Student: The target is the bacterial universal stress protein Usp: MKILLPVNHSEISSRIIEGLAERIHWLPPGTVTLLHVVDMDRLAYRMIPDFQLEMVSAQAAEAGSVLLEKQAALLREAGFTVELRMETGAPREVIPRIANDENFALLVLGRRSSGEVRDVLFGSVTNHALHRVRCPVLLF

The starting antibody Fv is: VH: QVQLVQSGAEVKKPGASVKVSCKAFGYPFVFSYDHWVRQAPGQGLEWVGWISPAGAITNYAQKFQGRVTMTRDTSISTAYMELSRLRSDDTAVYYCARQPFSGRRSNALQYWGQGTMVTVSS VL: DIQMTQSPSSVSASVGDRVTIACRASQSITYFLNWYQQRPGKAPQLLIYAASSLQSGVPSRFSGSGSGTDFTLTINSLQPEDFATYYCQQSVNYPWTFGGGTKLEIK

Predicted structure:
């Protein structure tokens, strides 16, 4: 079973990882692809000289690596087989595309914390994915 | 395309240290780990460890823990591996190799340096 | 640590032959198995990733199969440039580990 699990630096990602780690027995044997998407446009790279862009890009990749390795360690300790993956682009475009094009069997996403914005249960990435992905979605 | 060029052969005495460099050309994939793999004469491949894109985290095989230090200088696209307290059984060719994070090859050593022979002898 | 066992350790074959190399993991690695080719005096080169996917530029006479613990590299219609040492490698857990290698020699 191929599971796609997008992660970022938010508390939502930590909650998903903990929730999934506690529930390994609910899932058939398989692999989790931990995906971190670096949004290069949000980092405002367009006016930066090439050598500074390389350094800023390396720092962004570094932060993603630290996040991915930490979350992977938690899932591996719980018994998951974990692949690490990093892509560039807009998360709301990249995540559904990878889920569909690479035939993932399950996409795991999160909800917003209760008590936040009234009538808004999902963030932009989750809302976009629910309209586009063809596979089942597990929400935490 | 991507080319990894390593520093030249080294001859060292037991107890010394060696520092091998690995410079990347042609495609500065910042979304990759730099791995080091060694091969003793006539032997197979042995994983030494990796360093993250900006050098903040490393992962070393247990047998090298405490003797190996990996560093990276992103401004010149160069990774380094230093091995201290050398012994005769550290004699090997040391390879740098890159694991890209992007695409379907994200868990493979896609690009390899030419290797650096390190000889440890009295 | 995950131990990787290759067999045979060496094989002699002629140009045009079909050769099969086996690799076994000490525990399930799902499909995270790579194959490398190392020609004499050269660095290893990636041949196959994710058990069965050919690296760009690798001839179609190479194929990989298997999942879990048992994997196979097959070379159809050997060419002179295929005489090398082949290594399998798991990439599921640290430390990453290699098989002992299979040396393919011309008969």
């Amino acid at each position: 079973m191929k599971i796609l699990l997008p992660v970022n630096h938010s508390e939502i990602s930590s909650r998903i990882i903990e929730g999934l780690a506690e529930r390994i027995h609910w899932l058939p044997p398989g692999t989790v692809t931990l995906l971190h998407v670096v949004d290069m446009d949000r980092l405002a790279y367009r006016m930066i000289p090439d050598f500074q862009l390389e350094m800023v890009s390396a720092q962004a990749a570094e932060a993603g690596s630290v996040l991915l390795e930490k979350q992977a360690a938690l899932l591996r300790e719980a018994g998951f087989t974990v692949e690490l993956r990093m892509e560039t682009g807009a998360p709301r475009e990249v995540i559904p595309r990878i889920a569909n094009d690479e035939n993932f069997a399950l996409l795991v996403l999160g909800r917003r914390s209760s008590g936040e914005v009234r009538d808004v249960l999902f963030g932009s990435v989750t809302n976009h994915a629910l309209h586009r992905v063809r596979c089942p979605v597990l929400l935490f | 395309q991507v080319q990894l060029v390593q520093s030249g052969a080294e001859v060292k005495k037991p107890g010394a240290s060696v520092k091998v460099s690995c410079k990347a050309f042609g495609y500065p994939f910042v979304f990759s780990y730099d791995h080091w793999v060694r091969q003793a004469p006539g032997q197979g491949l042995e994983w030494v460890g990796w360093i993250s894109p900006a050098g903040a985290i490393t992962n070393y095989a247990q047998k090298f823990q405490g003797r190996v230090t990996m560093t990276r200088d992103t401004s010149i696209s160069t990774a380094y591996m230093e091995l201290s307290r050398l012994r005769s059984d550290d004699t090997a060719v040391y390879y740098c190799a890159r694991q890209p994070f992007s695409g379907r090859r994200s868990n493979a050593l896609q690009y390899w340096g030419q290797g650096t022979m390190v000889t440890v002898s009295s | 640590d995950i131990q990787m066992t290759q067999s045979p350790s060496s094989v002699s074959a002629s140009v045009g032959d079909r050769v099969t190399i086996a690799c076994r993991a000490s525990q399930s690695i799902t499909y995270f198995l790579n194959w490398y080719q190392q020609r004499p005096g050269k660095a290893p080169q990636l041949l196959i990733y994710a058990a069965s996917s050919l690296q760009s530029g690798v001839p179609s006479r190479f194929s990989g199969s298997g999942s879990g613990t048992d994997f196979t590299l097959t070379i159809n219609s050997l060419q002179p440039e295929d005489f090398a040492t082949y290594y399998c490698q798991q990439s599921v857990n640290y430390p990453w580990t290699f098989g002992g290698g299979t040396k393919l020699e011309i008969k």

Tutor: All the structures and binding effects we discuss are predicted, not measured.

Student: I number each chain sequentially, marking the antibody's with H: and L: and leaving target residues bare. Which direction does binding move with H:A54→R and H:F101→Y?

Tutor: Sharply downward, in the prediction. Originally, the H:A54 backbone hydrogen-bonds to E62, while H:F101 lies against S65 and M86. The mutant cannot be placed reliably on the target, so contacts don't show which change hurts. We keep the starting design as the parent sequence.

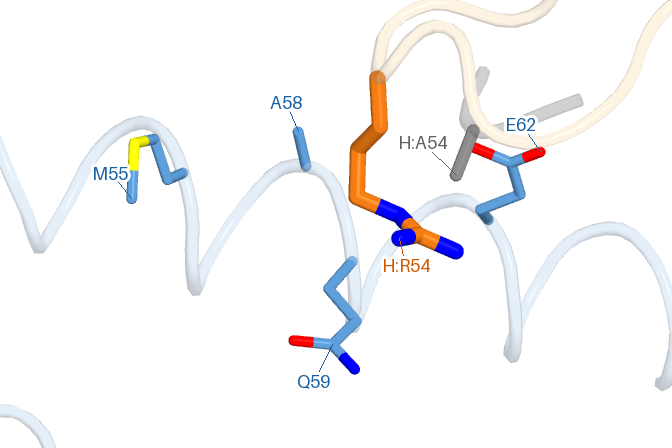
H:A54→R near A58, Q59 and E62, with the old side chain gray, the new one orange and target residues blue. Dashes in these pictures mark polar contacts in a single prediction; the discussion ignores those that don't recur across predictions.

Student: Is binding preserved, improved, or reduced following H:F101→Q and L:F32→Y?

Tutor: Predicted binding is greatly reduced, with no dependable complex. The two phenylalanines touch S65 and M86, and T31, T81 and E83, respectively. Added polarity may suit either patch poorly, and neither change stays.

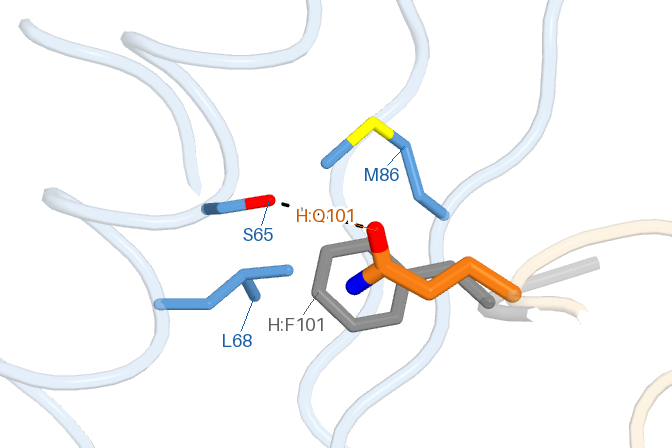
H:F101→Q beside target S65, L68 and M86.

Student: Does binding survive H:I57→V and H:N107→E intact?

Tutor: No, it is predicted to weaken severely. H:I57 rests on S65 and V66, and H:N107 hydrogen-bonds to E83. No clear binding arrangement emerges, but glutamate could repel E83, and valine offers less packing surface.

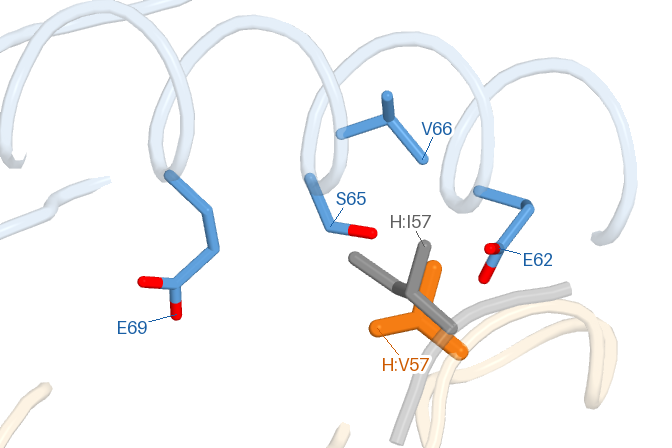
H:I57→V among target E62, S65, V66 and E69.

Student: Which way does binding move with H:Y33→F and L:F32→S?

Tutor: Far downward, as modelled, leaving no trustworthy structure. Phenylalanine lacks the hydroxyl that lets H:Y33 bond to E69, and serine removes the ring lying on T31, T81 and E83. Either loss could matter.

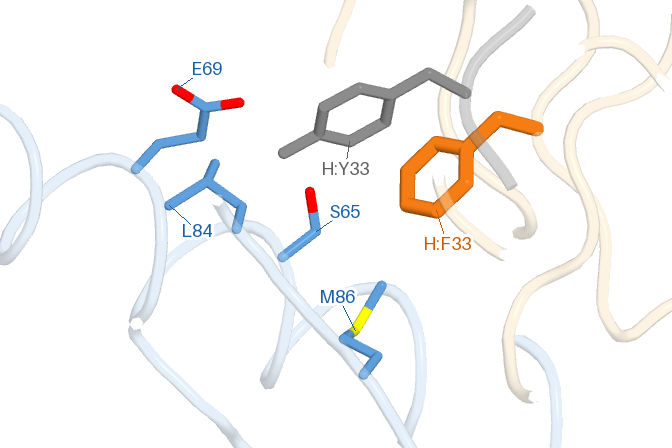
H:Y33→F with target S65, E69 and M86.

Student: Is binding preserved, improved, or reduced following H:P53→Q?

Tutor: Improved, by prediction. Proline simply leans on A61. Glutamine keeps that contact and hydrogen-bonds to S65 and the A61 backbone. The backbones of H:Q53 and H:G55 also gain bonds to E62, though H:I57 loses its own. Unlike proline, glutamine has both a backbone NH and a polar tip, which probably explains the gain. This mutant becomes the parent sequence.

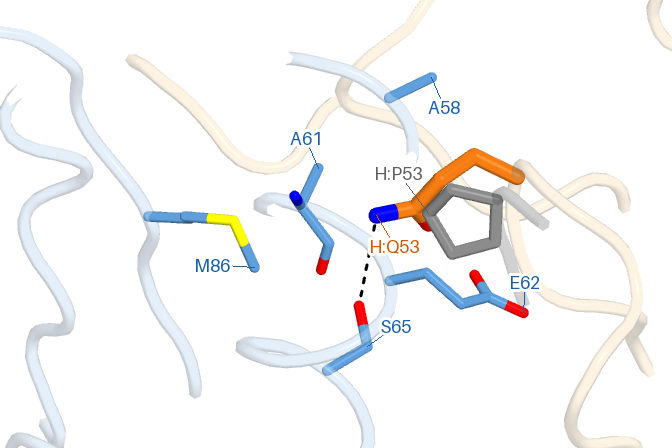
H:P53→Q next to target A61, E62 and S65.

Student: Does binding come through H:A56→V and L:F32→L intact?

Tutor: No, computed binding weakens, and the antibody sits differently. H:V56 touches S65, giving up alanine's packing and backbone bond at E62, while L:L32 meets D101 and E102 instead of T31, T81 and E83. Perhaps branched valine fits poorly in the loop around E62, but its effect isn't isolated. The parent sequence stands.

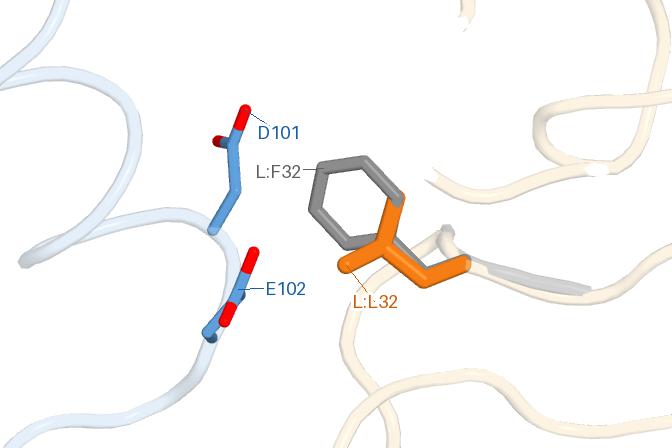
L:F32→L by target D101 and E102, with the parent overlaid on the mutant's position.

Student: Where does binding go with L:V92→Y and L:N93→D?

Tutor: Steeply downward, the prediction says. Tyrosine adds a hydrogen bond to T81 but loses valine's backbone bond to R76. L:N93 only grazes R76, and aspartate finds no lasting partner. H:Q53 also loses its hold on A61 and S65, suggesting that the disturbance spreads across the interface.

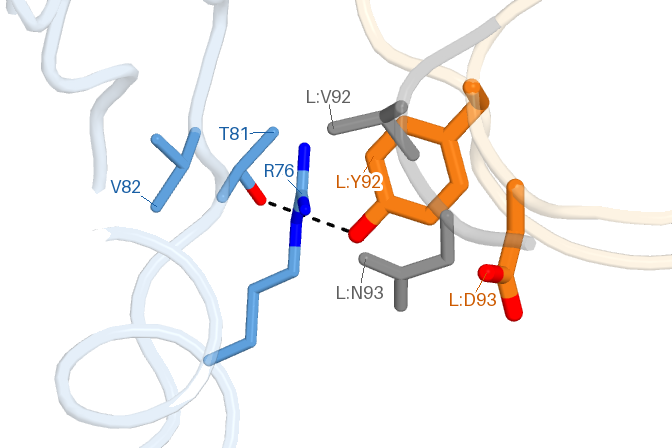
L:V92→Y and L:N93→D near target R76, T81 and V82.

Student: Do H:Q53→L and L:N93→Q preserve, improve, or reduce binding?

Tutor: They greatly reduce predicted binding, and the antibody's placement becomes uncertain. Leucine cannot make glutamine's side-chain hydrogen bonds to A61 and S65. That seems the likelier cause, since L:N93 has so little contact to lose.

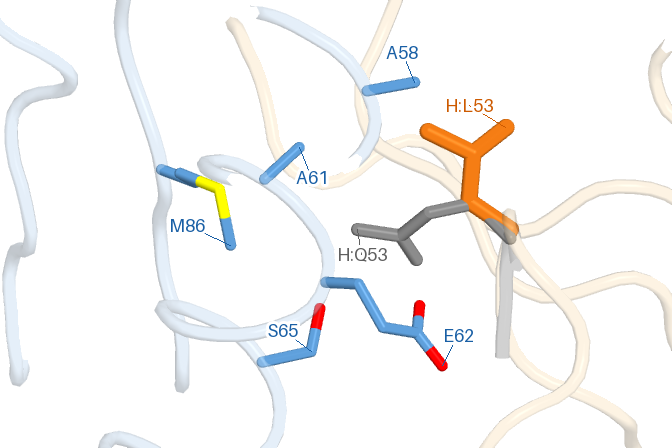
H:Q53→L facing target A61, E62 and S65.

Student: Does binding survive H:Y33→K and H:I57→V intact?

Tutor: No, it is expected to weaken greatly, with no convincing complex. Lysine might pair with E69, but it sacrifices the ring covering S65 and E69. Valine again trims the side chain against S65 and V66, so the blame can't be divided.

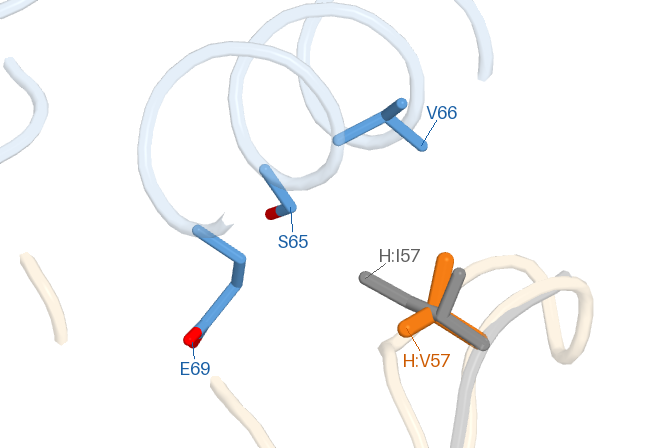
H:I57→V near target S65, V66 and E69, with the mutant overlaid on the parent's position.

Student: Which direction does binding take with H:R104→L and L:Y94→R?

Tutor: Downward, as computed. Leucine still touches E102. L:R94 replaces tyrosine's hydrogen bond and packing at E69 with a salt bridge, but brings its positive charge close to R76, and L:A/V92's position loses its backbone bond to that arginine. Repulsion may outweigh the new attraction.

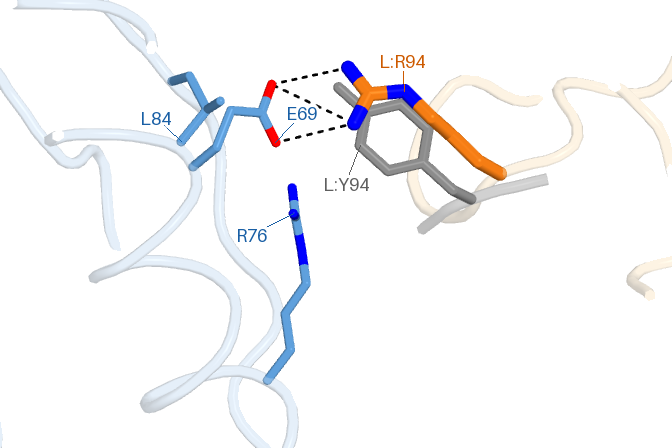
L:Y94→R with target E69, R76 and L84.

Student: Is binding preserved, improved, or reduced following H:A54→L and L:T30→S?

Tutor: Predicted binding is improved. Leucine keeps the backbone bond to E62 and extends onto A58 and Q59. Serine merely brushes T31, where threonine bonded, and H:F101 loses its backbone bond to M86. The wider coverage of the helix plausibly outweighs such losses, though the changes aren't separated. Both enter the parent sequence.

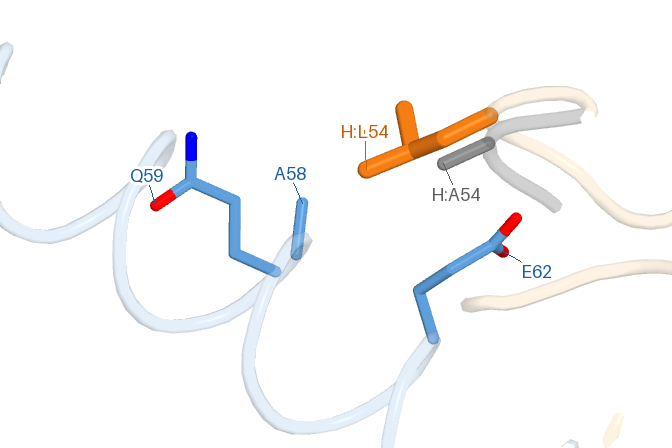
H:A54→L alongside target A58, Q59 and E62.

Student: Does binding stay intact with L:Y94→F?

Tutor: No, modelled binding weakens drastically. Removing one hydroxyl eliminates the hydrogen bond to E69 and leaves the ring scarcely in contact. H:Y33 and H:W50 lose E69 too, so that hydroxyl appears to organize a whole cluster. Tyrosine stays.

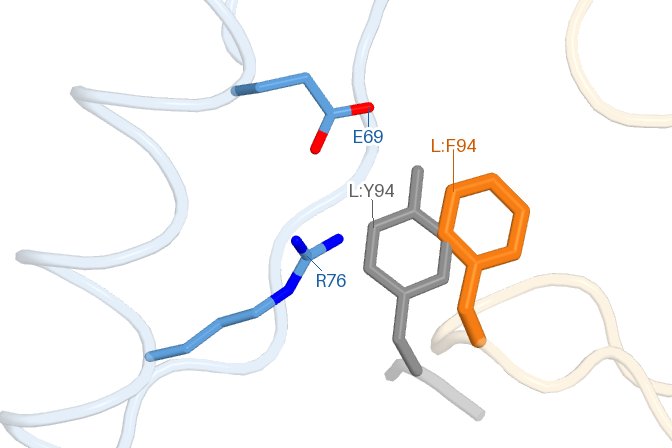
L:Y94→F beside target E69 and R76.

Student: Which way does binding move with H:F29→L and H:L54→P?

Tutor: Far downward in the prediction, with no reliable placement. In the parent, H:F29 touches E54, and H:L54 bonds to E62 through its backbone. Proline has no NH to donate and could distort that loop, although H:L29 may contribute.

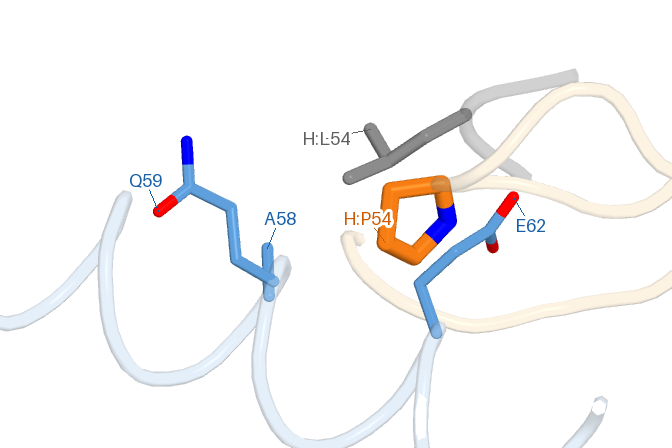
H:L54→P near target A58, Q59 and E62, with the mutant superimposed on the parent's position.

Student: Is binding preserved, improved, or reduced after H:F101→L and L:F32→L?

Tutor: Improved, as predicted, and both join the parent sequence. H:L101 still rests on M86 and restores the backbone bond there, while H:V30 gains contact with A58, and H:F31 with V38 and T88. L:L32 keeps E83 but loses T31. Smaller hydrophobic side chains may let their neighbours settle closer. L:F32→L also appears in the weaker H:A56→V mutant, so context seems to matter.

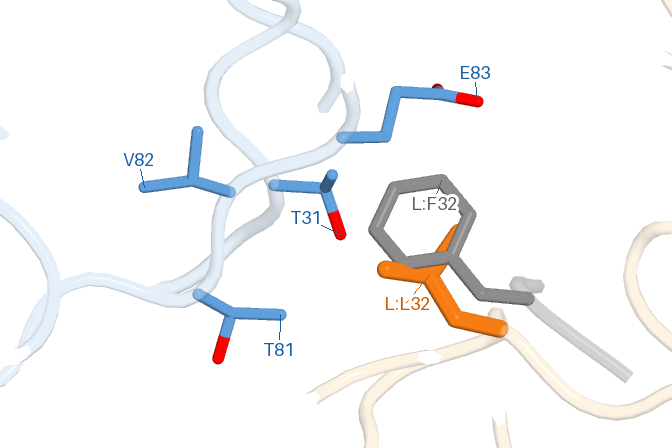
L:F32→L with target T31, T81 and E83.

Student: Does binding survive H:G55→Y and H:L101→I intact?

Tutor: No, it is predicted to weaken sharply. Tyrosine keeps the backbone bond to E62 and adds packing on Q59 and E62, but the antibody shifts. Isoleucine loses the M86 backbone bond and hardly reaches that residue. Its branching near the backbone, or tyrosine's bulk, could be responsible.

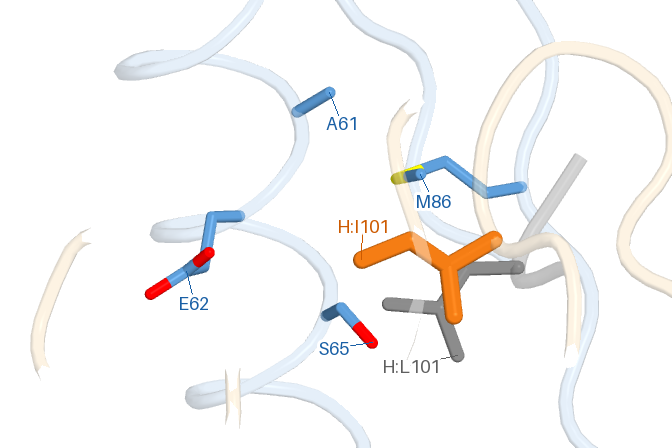
H:L101→I by target S65 and M86, with the parent superimposed on the mutant's position.

Student: Which direction does binding move with H:F29→S and L:V92→A?

Tutor: Upward, by prediction, so both are kept. Neither H:F29 nor H:S29 has a stable target contact here. Alanine retains the backbone bond to R76 and releases T81, which L:L32 now touches. H:F31 gains E87 and H:S106 gains R85, while H:Q53 loses some contact. The interface may be resettling, but the contacts give no clear cause.

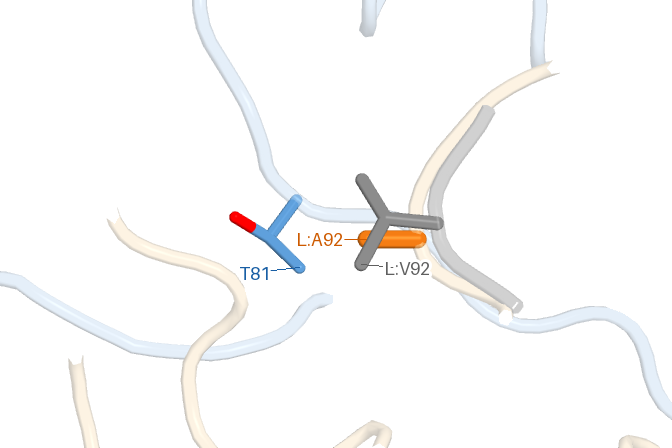
L:V92→A next to target T81.

Student: Which design is best overall?

Tutor: That last mutant, predicted to bind far better than the start. It carries H:F29→S, H:P53→Q, H:A54→L, H:F101→L, L:T30→S, L:F32→L and L:V92→A: VH: QVQLVQSGAEVKKPGASVKVSCKAFGYPSVFSYDHWVRQAPGQGLEWVGWISQLGAITNYAQKFQGRVTMTRDTSISTAYMELSRLRSDDTAVYYCARQPLSGRRSNALQYWGQGTMVTVSS VL: DIQMTQSPSSVSASVGDRVTIACRASQSISYLLNWYQQRPGKAPQLLIYAASSLQSGVPSRFSGSGSGTDFTLTINSLQPEDFATYYCQQSANYPWTFGGGTKLEIK

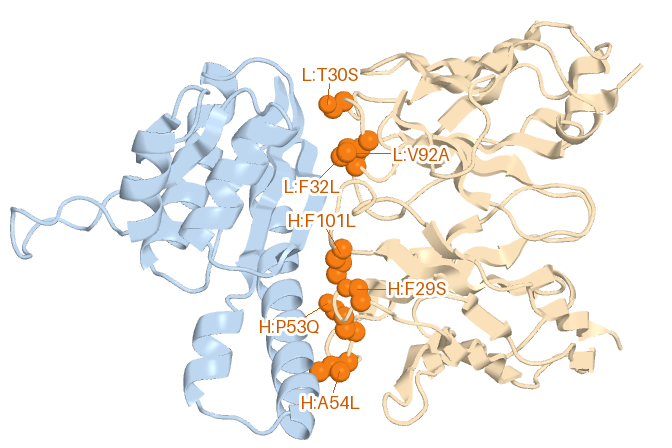
The final complex, with the target pale blue, the antibody pale orange and side chains differing from the start as orange spheres.

Student: What does this target want from a binder?

Tutor: Along the helix, the predictions favor hydrogen bonds around two glutamates. E62 is held by H:S52 and the backbone from H:Q53 through H:A56, with polar H:Q53 reaching S65 and hydrophobic H:L54 covering A58 and Q59. E69 takes the hydroxyls of H:Y33 and L:Y94, with H:W50 packed alongside.

On the strands, they favor aromatic H:F31 and leucine at H:101 against M86, leucine at L:32 over T31, T81 and E83, and neutral, polar H:S106 and H:N107 bonding to the L84 backbone. A small residue at L:92 suffices for the backbone bond to R76.

They argue most directly against removing the L:Y94 hydroxyl. Less certainly, because the changes come paired, they disfavor proline or arginine at H:54, polar or beta-branched residues at H:101, bulk at H:55, H:56 or L:92, and like charges beside R76 or E83.